# A nanobody interface on a bacterial DUF4911 domain

An aspartate on a helix, with two loop tyrosines and several hydrophobic side chains nearby, marks the site studied here on a bacterial DUF4911 domain-containing protein. The binder is a nanobody of 122 residues. All structures and binding outcomes are computational estimates, and none has been measured.

Target sequence: MYYLFYKVHNKDIAMIKFLIEAYENMMDISTIDRNLPKIQISCAKDYLDDCKAIIADLQTRFEMIKLDEPHDRSQGNY

Starting nanobody: QVQLQESGGGLVQPGGSLRLSCSASGSSISNYIMGWYRQALGKQRELVANIFTRGKTVYIDSVKGRFTISRDNAKNMVYLQMNSLKPEDTAVYFCNALALDSGYGGTPLNYWGQGTQVTVSS

The predicted pose of the binder on its target:
Amino acid sequence: MYYLFYKVHNKDIAMIKFLIEAYENMMDISTIDRNLPKIQISCAKDYLDDCKAIIADLQTRFEMIKLDEPHDRSQGNY
Amino acid sequence: QVQLQESGGGLVQPGGSLRLSCSASGSSISNYIMGWYRQALGKQRELVANIFTRGKTVYIDSVKGRFTISRDNAKNMVYLQMNSLKPEDTAVYFCNALALDSGYGGTPLNYWGQGTQVTVSS
């Protein structure tokens, strides 16, 4: 599992979650800090490049600022 | 740059079947997420199915068990087999190719076909 972290706007969380959840078994999403807010997107290992493409396409519609998570052992922190 | 051309749309009765084809040119589709989207009159374009670079497929709930997406990378083709068609499947169907540009910035590469009309009516 690879983990990616983004700062987003509160008004967008519901729609971003809805769109990401269409990719069940590939991607998952969690709100991990409601005050920032910060979301975590998990990606299946064999599909990291595909998941990044989906996220990049979402970034054309929503402001999603990539965050670094210093303590994640996966390759998907960035 | 990928250019996409859909074919196989038409008029069909409820319960019927259609097979949509998407011919890609300009570049190999092997590194693209390929997809079918549809847009009914007066509605926003919605995902129907994706097929990922390694062959995993994703479908929206309303088409699961009825539609099958497939790809033939050697022929640069993507297909949508549509069975048990219902009037609510009436829409323009678009082929889509999505990838990251490996160049500077990681910009999404997102290409669309012109669309093919599918009409399911008595």

Residues are numbered sequentially along each chain, not by an antibody scheme. Swaps are always in the nanobody, and the partners they contact belong to the target. Each design is compared with the parent, the best sequence up to that point.

## CDR2 and the tyrosine face

In p.Asn50Trp/p.Gly55Ala/p.Gly106Leu, the original Asn50 hydrogen-bonds to target Tyr23, while the glycines graze Tyr47 and Ala56, respectively. The design is predicted to bind more weakly. No reliable placement emerges; all three swaps add bulk, so crowding is plausible.

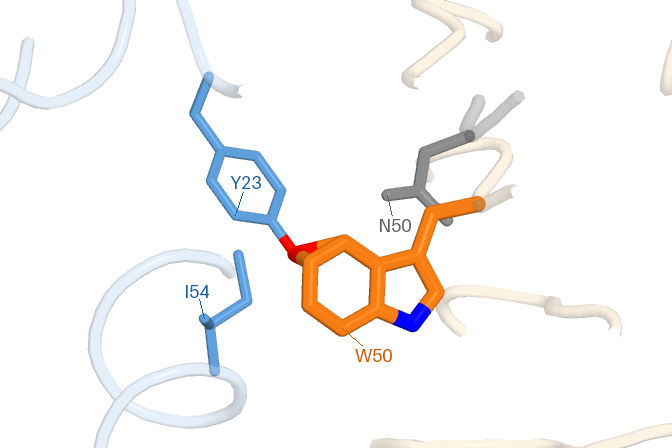
The p.Asn50Trp swap near Tyr23 and Ile54, with the old side chain gray, the new one orange and target residues blue. In every panel, a dashed line is a polar contact in that particular model; the text counts only contacts that most of the models share.

The design p.Thr53Ser/p.Lys56Arg/p.Leu98Ile replaces a threonine that hydrogen-bonds to target Asp50 through backbone and side chain, a lysine against Asn25, Met26 and Tyr47, and a leucine on Ala53, Ile54 and Asp57. Predicted affinity is far lower. The binding mode is uncertain despite conservative chemistry, suggesting that exact shape matters at one or more positions.

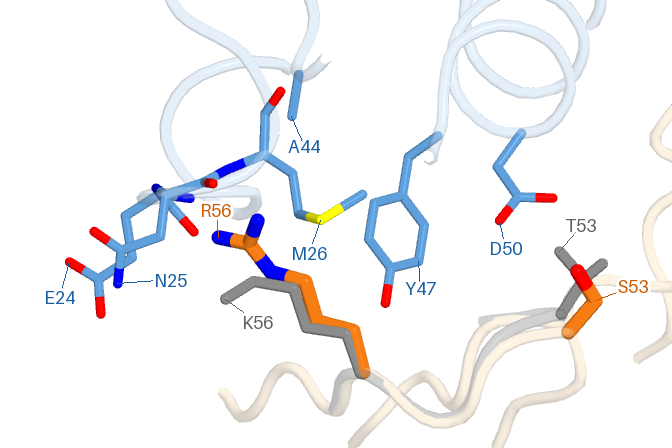
The p.Lys56Arg/p.Thr53Ser swaps, overlaid on the parent's pose, with target Met26, Tyr47 and Asp50.

Nanobody Phe52 lies among target Tyr23, Met26, Tyr47, Asp50 and Ile54. The design p.Phe52Tyr/p.Thr53Val/p.Pro108Ala changes it, the Asp50-binding threonine, and a proline resting on Ala56 and Asp57. By the model, binding is much less likely. No dependable complex forms, perhaps because tyrosine adds a hydroxyl in largely hydrophobic surroundings while valine removes one that Asp50 uses.

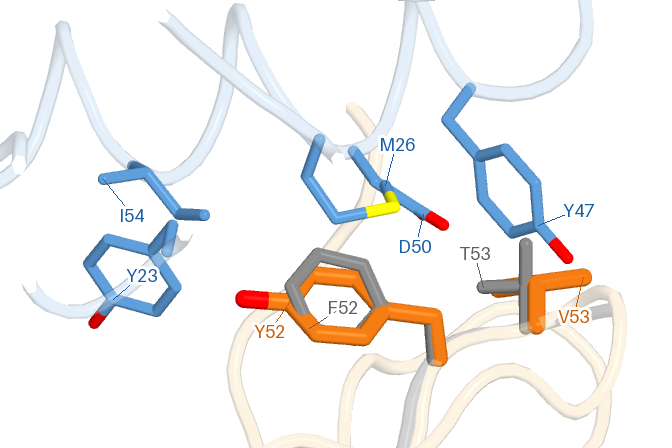
The p.Phe52Tyr/p.Thr53Val swaps, overlaid on the parent's pose, with target Tyr23, Tyr47 and Asp50.

With p.Asn50Ser/p.Arg54Lys/p.Asp101Asn, the swaps affect the Tyr23-bonding asparagine, an arginine that touches target Asp46 and Tyr47 and bonds to the Asp46 backbone, and an aspartate without a steady partner. The combination is expected to enhance affinity and becomes the parent. Ser50 only brushes Tyr23, Lys54 keeps the backbone bond and the Tyr47 contact, and Asn101 stays unengaged. These contacts do not explain the gain, though shedding negative charge might suit this acidic site.

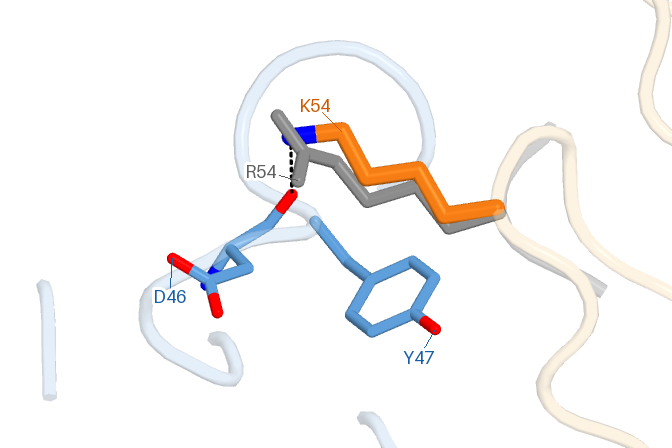
The p.Arg54Lys swap beside target Asp46 and Tyr47.

## Contacts on the helix and neighboring loops

In the parent of p.Lys56Thr/p.Leu100Phe, Lys56 touches target Asn25, Met26 and Tyr47, and CDR3 Leu100 covers Lys52 and Ala53. Predicted affinity is lower. Thr56 loses Asn25 but hydrogen-bonds to Tyr47, and Phe100 additionally reaches Ala56. Added contacts evidently need not mean a better fit, and the cause remains unclear.

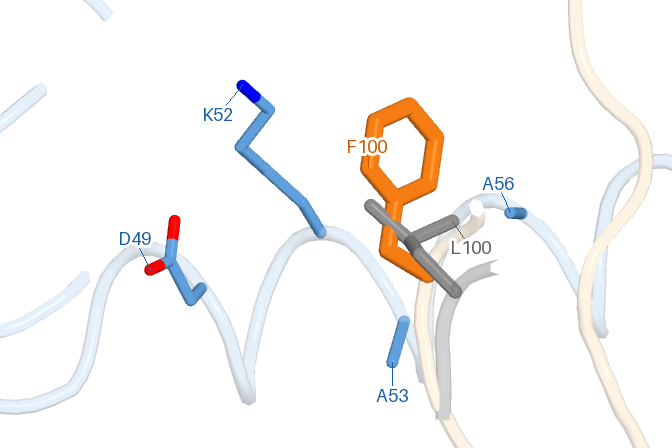
The p.Leu100Phe swap with target Lys52, Ala53 and Ala56.

The design p.Ser50Leu/p.Phe52Tyr/p.Val58Ile enlarges three residues around target Tyr23, which the serine skims and the other two lean against. It is predicted to bind much more weakly. Its position is unresolved, possibly because the space around Tyr23 cannot take the extra volume.

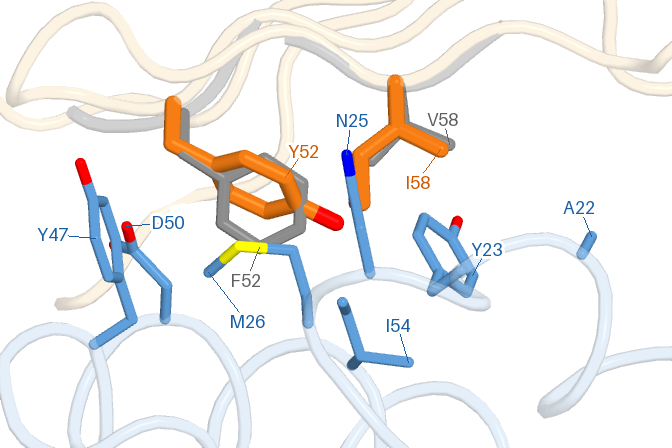
The p.Phe52Tyr/p.Val58Ile swaps, overlaid on the parent's pose, around target Tyr23 and Met26.

Two residues shrink in p.Ile33Val/p.Pro108Ala: CDR1 Ile33, which contacts target Asp50 and Ile54, and CDR3 Pro108, which here contacts Ala56, Asp57 and Thr60. Tighter binding is predicted, and both swaps carry forward. Val33 retains only Asp50, and Ala108 gives up Thr60. Smaller residues may let the loops settle against the helix, although neither swap can be credited alone.

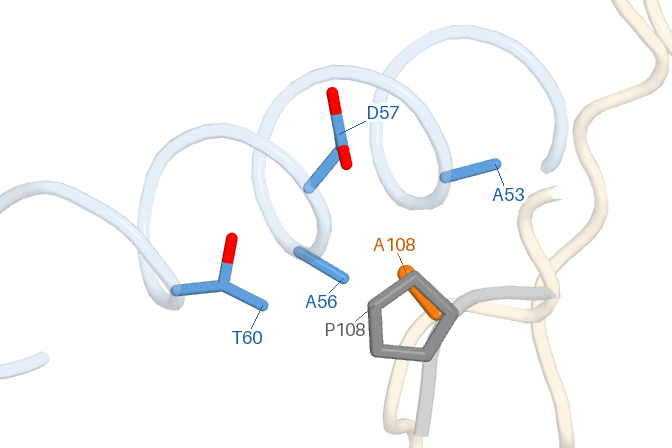
The p.Pro108Ala swap facing target Ala56, Asp57 and Thr60.

In p.Val33Thr/p.Thr53Ile/p.Ala108Trp, the outgoing valine and threonine both meet target Asp50, and the alanine meets Ala56 and Asp57. The swaps are expected to reduce affinity sharply. The complex is poorly defined; isoleucine cannot supply the side-chain bond to Asp50, and tryptophan may be too large against the helix.

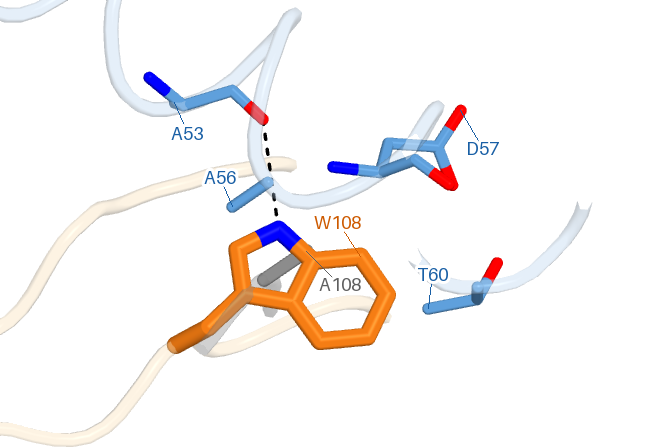
The p.Ala108Trp swap near target Ala56, Asp57 and Thr60.

## Around Tyr47 and Asp50

The design p.Phe52Leu/p.Lys54Met/p.Gly55Glu alters the central phenylalanine, the lysine bonded to the target's Asp46 backbone, and the glycine skimming Tyr47. The model makes it far less likely to bind. With no trustworthy placement, possible causes include the lost aromatic surface and a more negative loop approaching target aspartates.

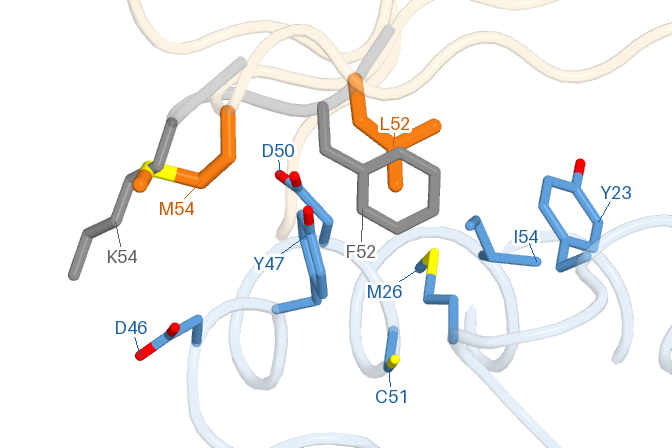
The p.Phe52Leu/p.Lys54Met swaps with target Tyr23, Asp46, Tyr47 and Asp50.

For p.Phe52Met/p.Lys56Val/p.Asn110Arg, the parent has Phe52 in its hydrophobic cluster, Lys56 against target Met26 and Tyr47 with a backbone bond to the latter, and Asn110 bonded to Asp57. Predicted affinity falls steeply. Met52 loses Tyr47, Val56 loses the backbone bond, and Arg110 gains a salt bridge to Asp57 and a bond to Thr60. In the framework, Tyr37 loses its bond to target Tyr23 and Asp61 leaves the like-charged Glu24. Gains at the edge apparently cannot offset a loosened center.

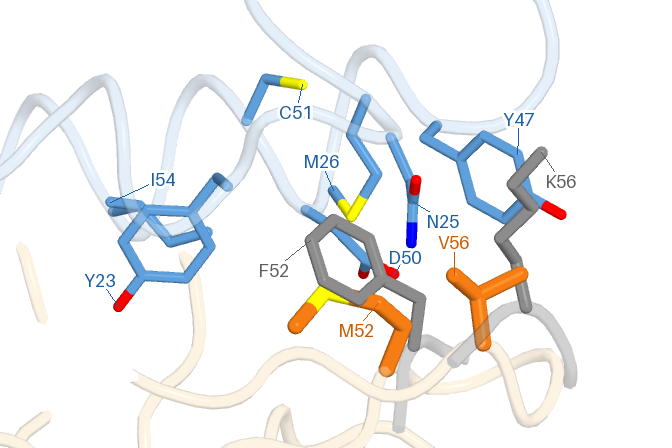
The p.Phe52Met/p.Lys56Val swaps with target Tyr23, Met26 and Tyr47.

The design p.Thr53Val/p.Leu98Val/p.Leu100Lys replaces the threonine bonded to target Asp50 and both leucines covering the helix from Lys52 to Asp57. Much weaker binding is predicted. No convincing arrangement is found, which may reflect the missing hydroxyl, reduced hydrophobic cover, or a new positive charge beside target Lys52.

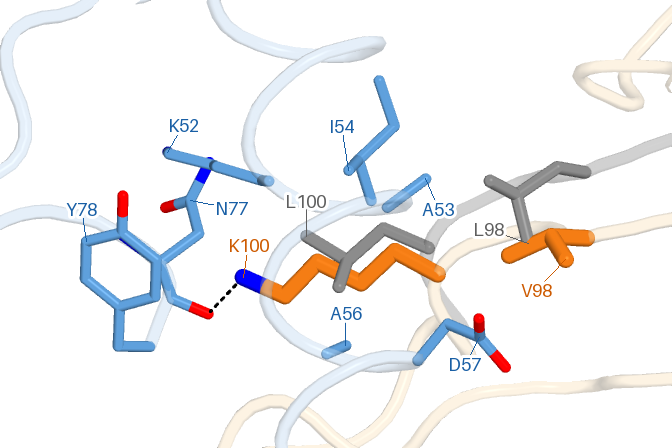
The p.Leu100Lys/p.Leu98Val swaps along target Lys52, Ala53, Ile54 and Asp57.

In p.Thr53Asn/p.Lys54Met/p.Gly106Tyr, the old residues respectively bond to target Asp50, bond to the Asp46 backbone, and lightly touch Ala56. This design is much less likely to bind, by the model. Its orientation is uncertain; asparagine can donate hydrogen bonds, but perhaps not with threonine's geometry, and the other swaps may also contribute.

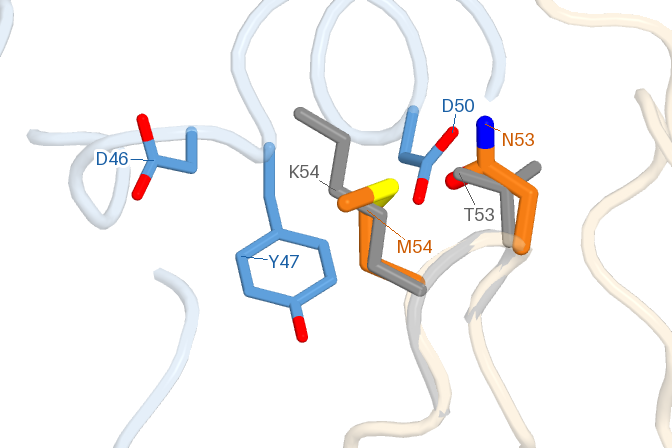
The p.Lys54Met/p.Thr53Asn swaps, overlaid on the parent's pose, beside target Asp46, Tyr47 and Asp50.

The design p.Lys56Asp/p.Gly103Asp/p.Tyr104Asn reverses the charge of the residue on target Met26 and Tyr47 and changes two CDR3 residues lacking steady partners. Predicted affinity is higher, making this the parent. Asp56 keeps the lysine's contacts and adds a side-chain bond to Tyr47, while Lys54 loses its bond to Asp46. The new bond may help, but Thr56 also bonded to Tyr47 in a design predicted to be weaker. The CDR3 swaps, still without steady contacts, could act through loop shape.

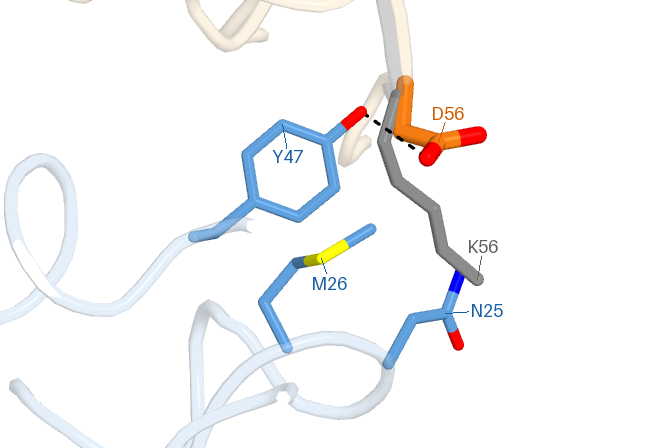
The p.Lys56Asp swap beside target Asn25, Met26 and Tyr47.

## The cluster between Tyr23 and Ile54

With p.Phe52Ala/p.Leu100Arg, the swaps remove the ring spanning target Tyr23 to Ile54 and the leucine on Lys52 and Ala53. They are expected to reduce affinity greatly. The nanobody finds no well-supported position; alanine probably leaves a cavity, and arginine may repel target Lys52.

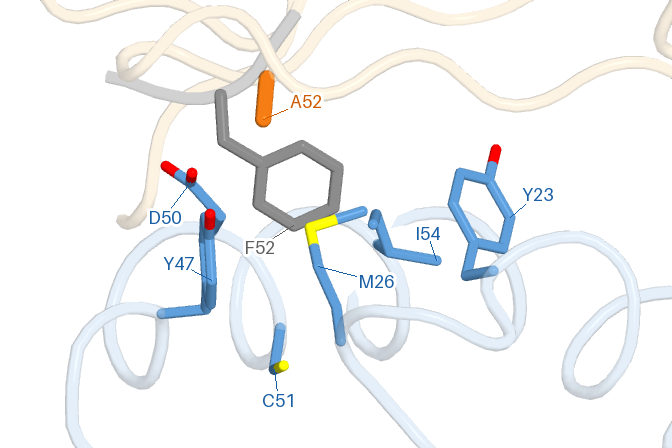
The p.Phe52Ala swap amid target Tyr23, Met26, Tyr47 and Ile54.

The design p.Val33Gly/p.Phe52Tyr/p.Leu98Phe changes the valine on target Asp50 and the phenylalanine and leucine that share Ile54. Binding is predicted to be far weaker. As in the earlier Tyr52 designs, the pose is unreliable, which casts suspicion on the added hydroxyl without isolating it.

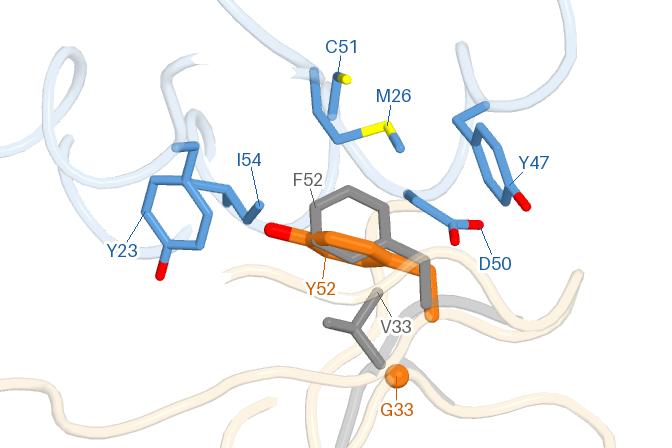
The p.Phe52Tyr/p.Val33Gly swaps, overlaid on the parent's pose, near target Tyr23, Asp50 and Ile54.

In p.Phe52Met/p.Asp56Tyr/p.Ala108Met, the replaced residues are the central ring, the aspartate bonded to target Tyr47, and the alanine on Ala56 and Asp57. Predicted affinity is much lower. Met52 keeps the ring's partners, Tyr56 trades the Tyr47 bonds for one to the Asn25 backbone, and Met108 reaches Thr60. Framework Tyr37 again loses Tyr23, and Asp61 moves from Glu24. A flexible methionine may touch the same residues without filling the space as a flat ring does.

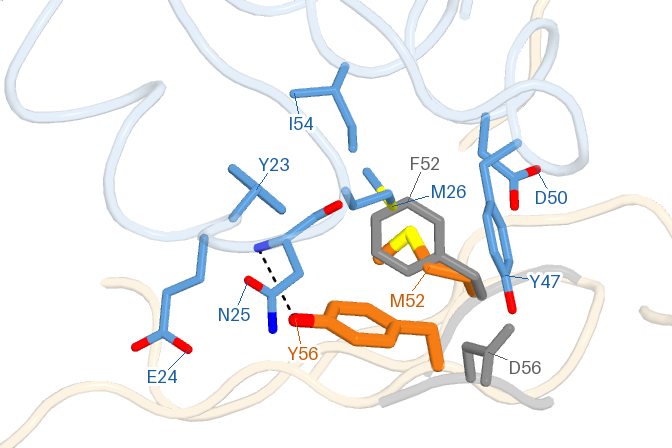
The p.Phe52Met/p.Asp56Tyr swaps with target Tyr23, Asn25, Met26 and Tyr47.

## What the target favors

The best design carries p.Ile33Val/p.Asn50Ser/p.Arg54Lys/p.Lys56Asp/p.Asp101Asn/p.Gly103Asp/p.Tyr104Asn/p.Pro108Ala. It is predicted to bind far more tightly than the starting nanobody, with a confidently modelled interface.

Its sequence: QVQLQESGGGLVQPGGSLRLSCSASGSSISNYVMGWYRQALGKQRELVASIFTKGDTVYIDSVKGRFTISRDNAKNMVYLQMNSLKPEDTAVYFCNALALNSDNGGTALNYWGQGTQVTVSS

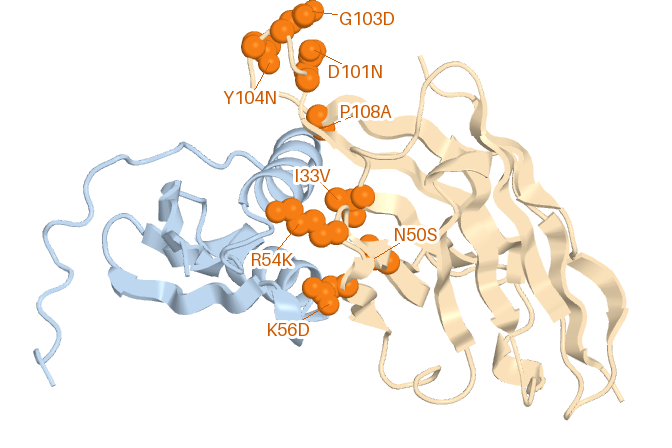
The whole final complex, with the target pale blue, the nanobody pale orange and side chains differing from the start as orange spheres.

The predictions favor a CDR2 core of Phe52, filling the target's hydrophobic cluster, and Thr53, hydrogen-bonding to target Asp50. On the helix they favor Leu98 and Leu100, with Asn110 bonded to target Asp57. Every design replacing one of these has lower predicted affinity, although each also carries other swaps.

Around this core, the model prefers compact residues at nanobody positions 33, 50 and 108, with Lys54 and Asp56 against target Tyr47. Framework Tyr37 bonds to target Tyr23, framework Leu47 and CDR2 Val58 rest against it, and Lys64 forms a salt bridge with target Glu24, despite the nearby like charge of nanobody Asp61. The predictions discourage bulk at positions 50, 106 and 108, positive charge at 100, and giving up the central ring or threonine in exchange for peripheral contacts.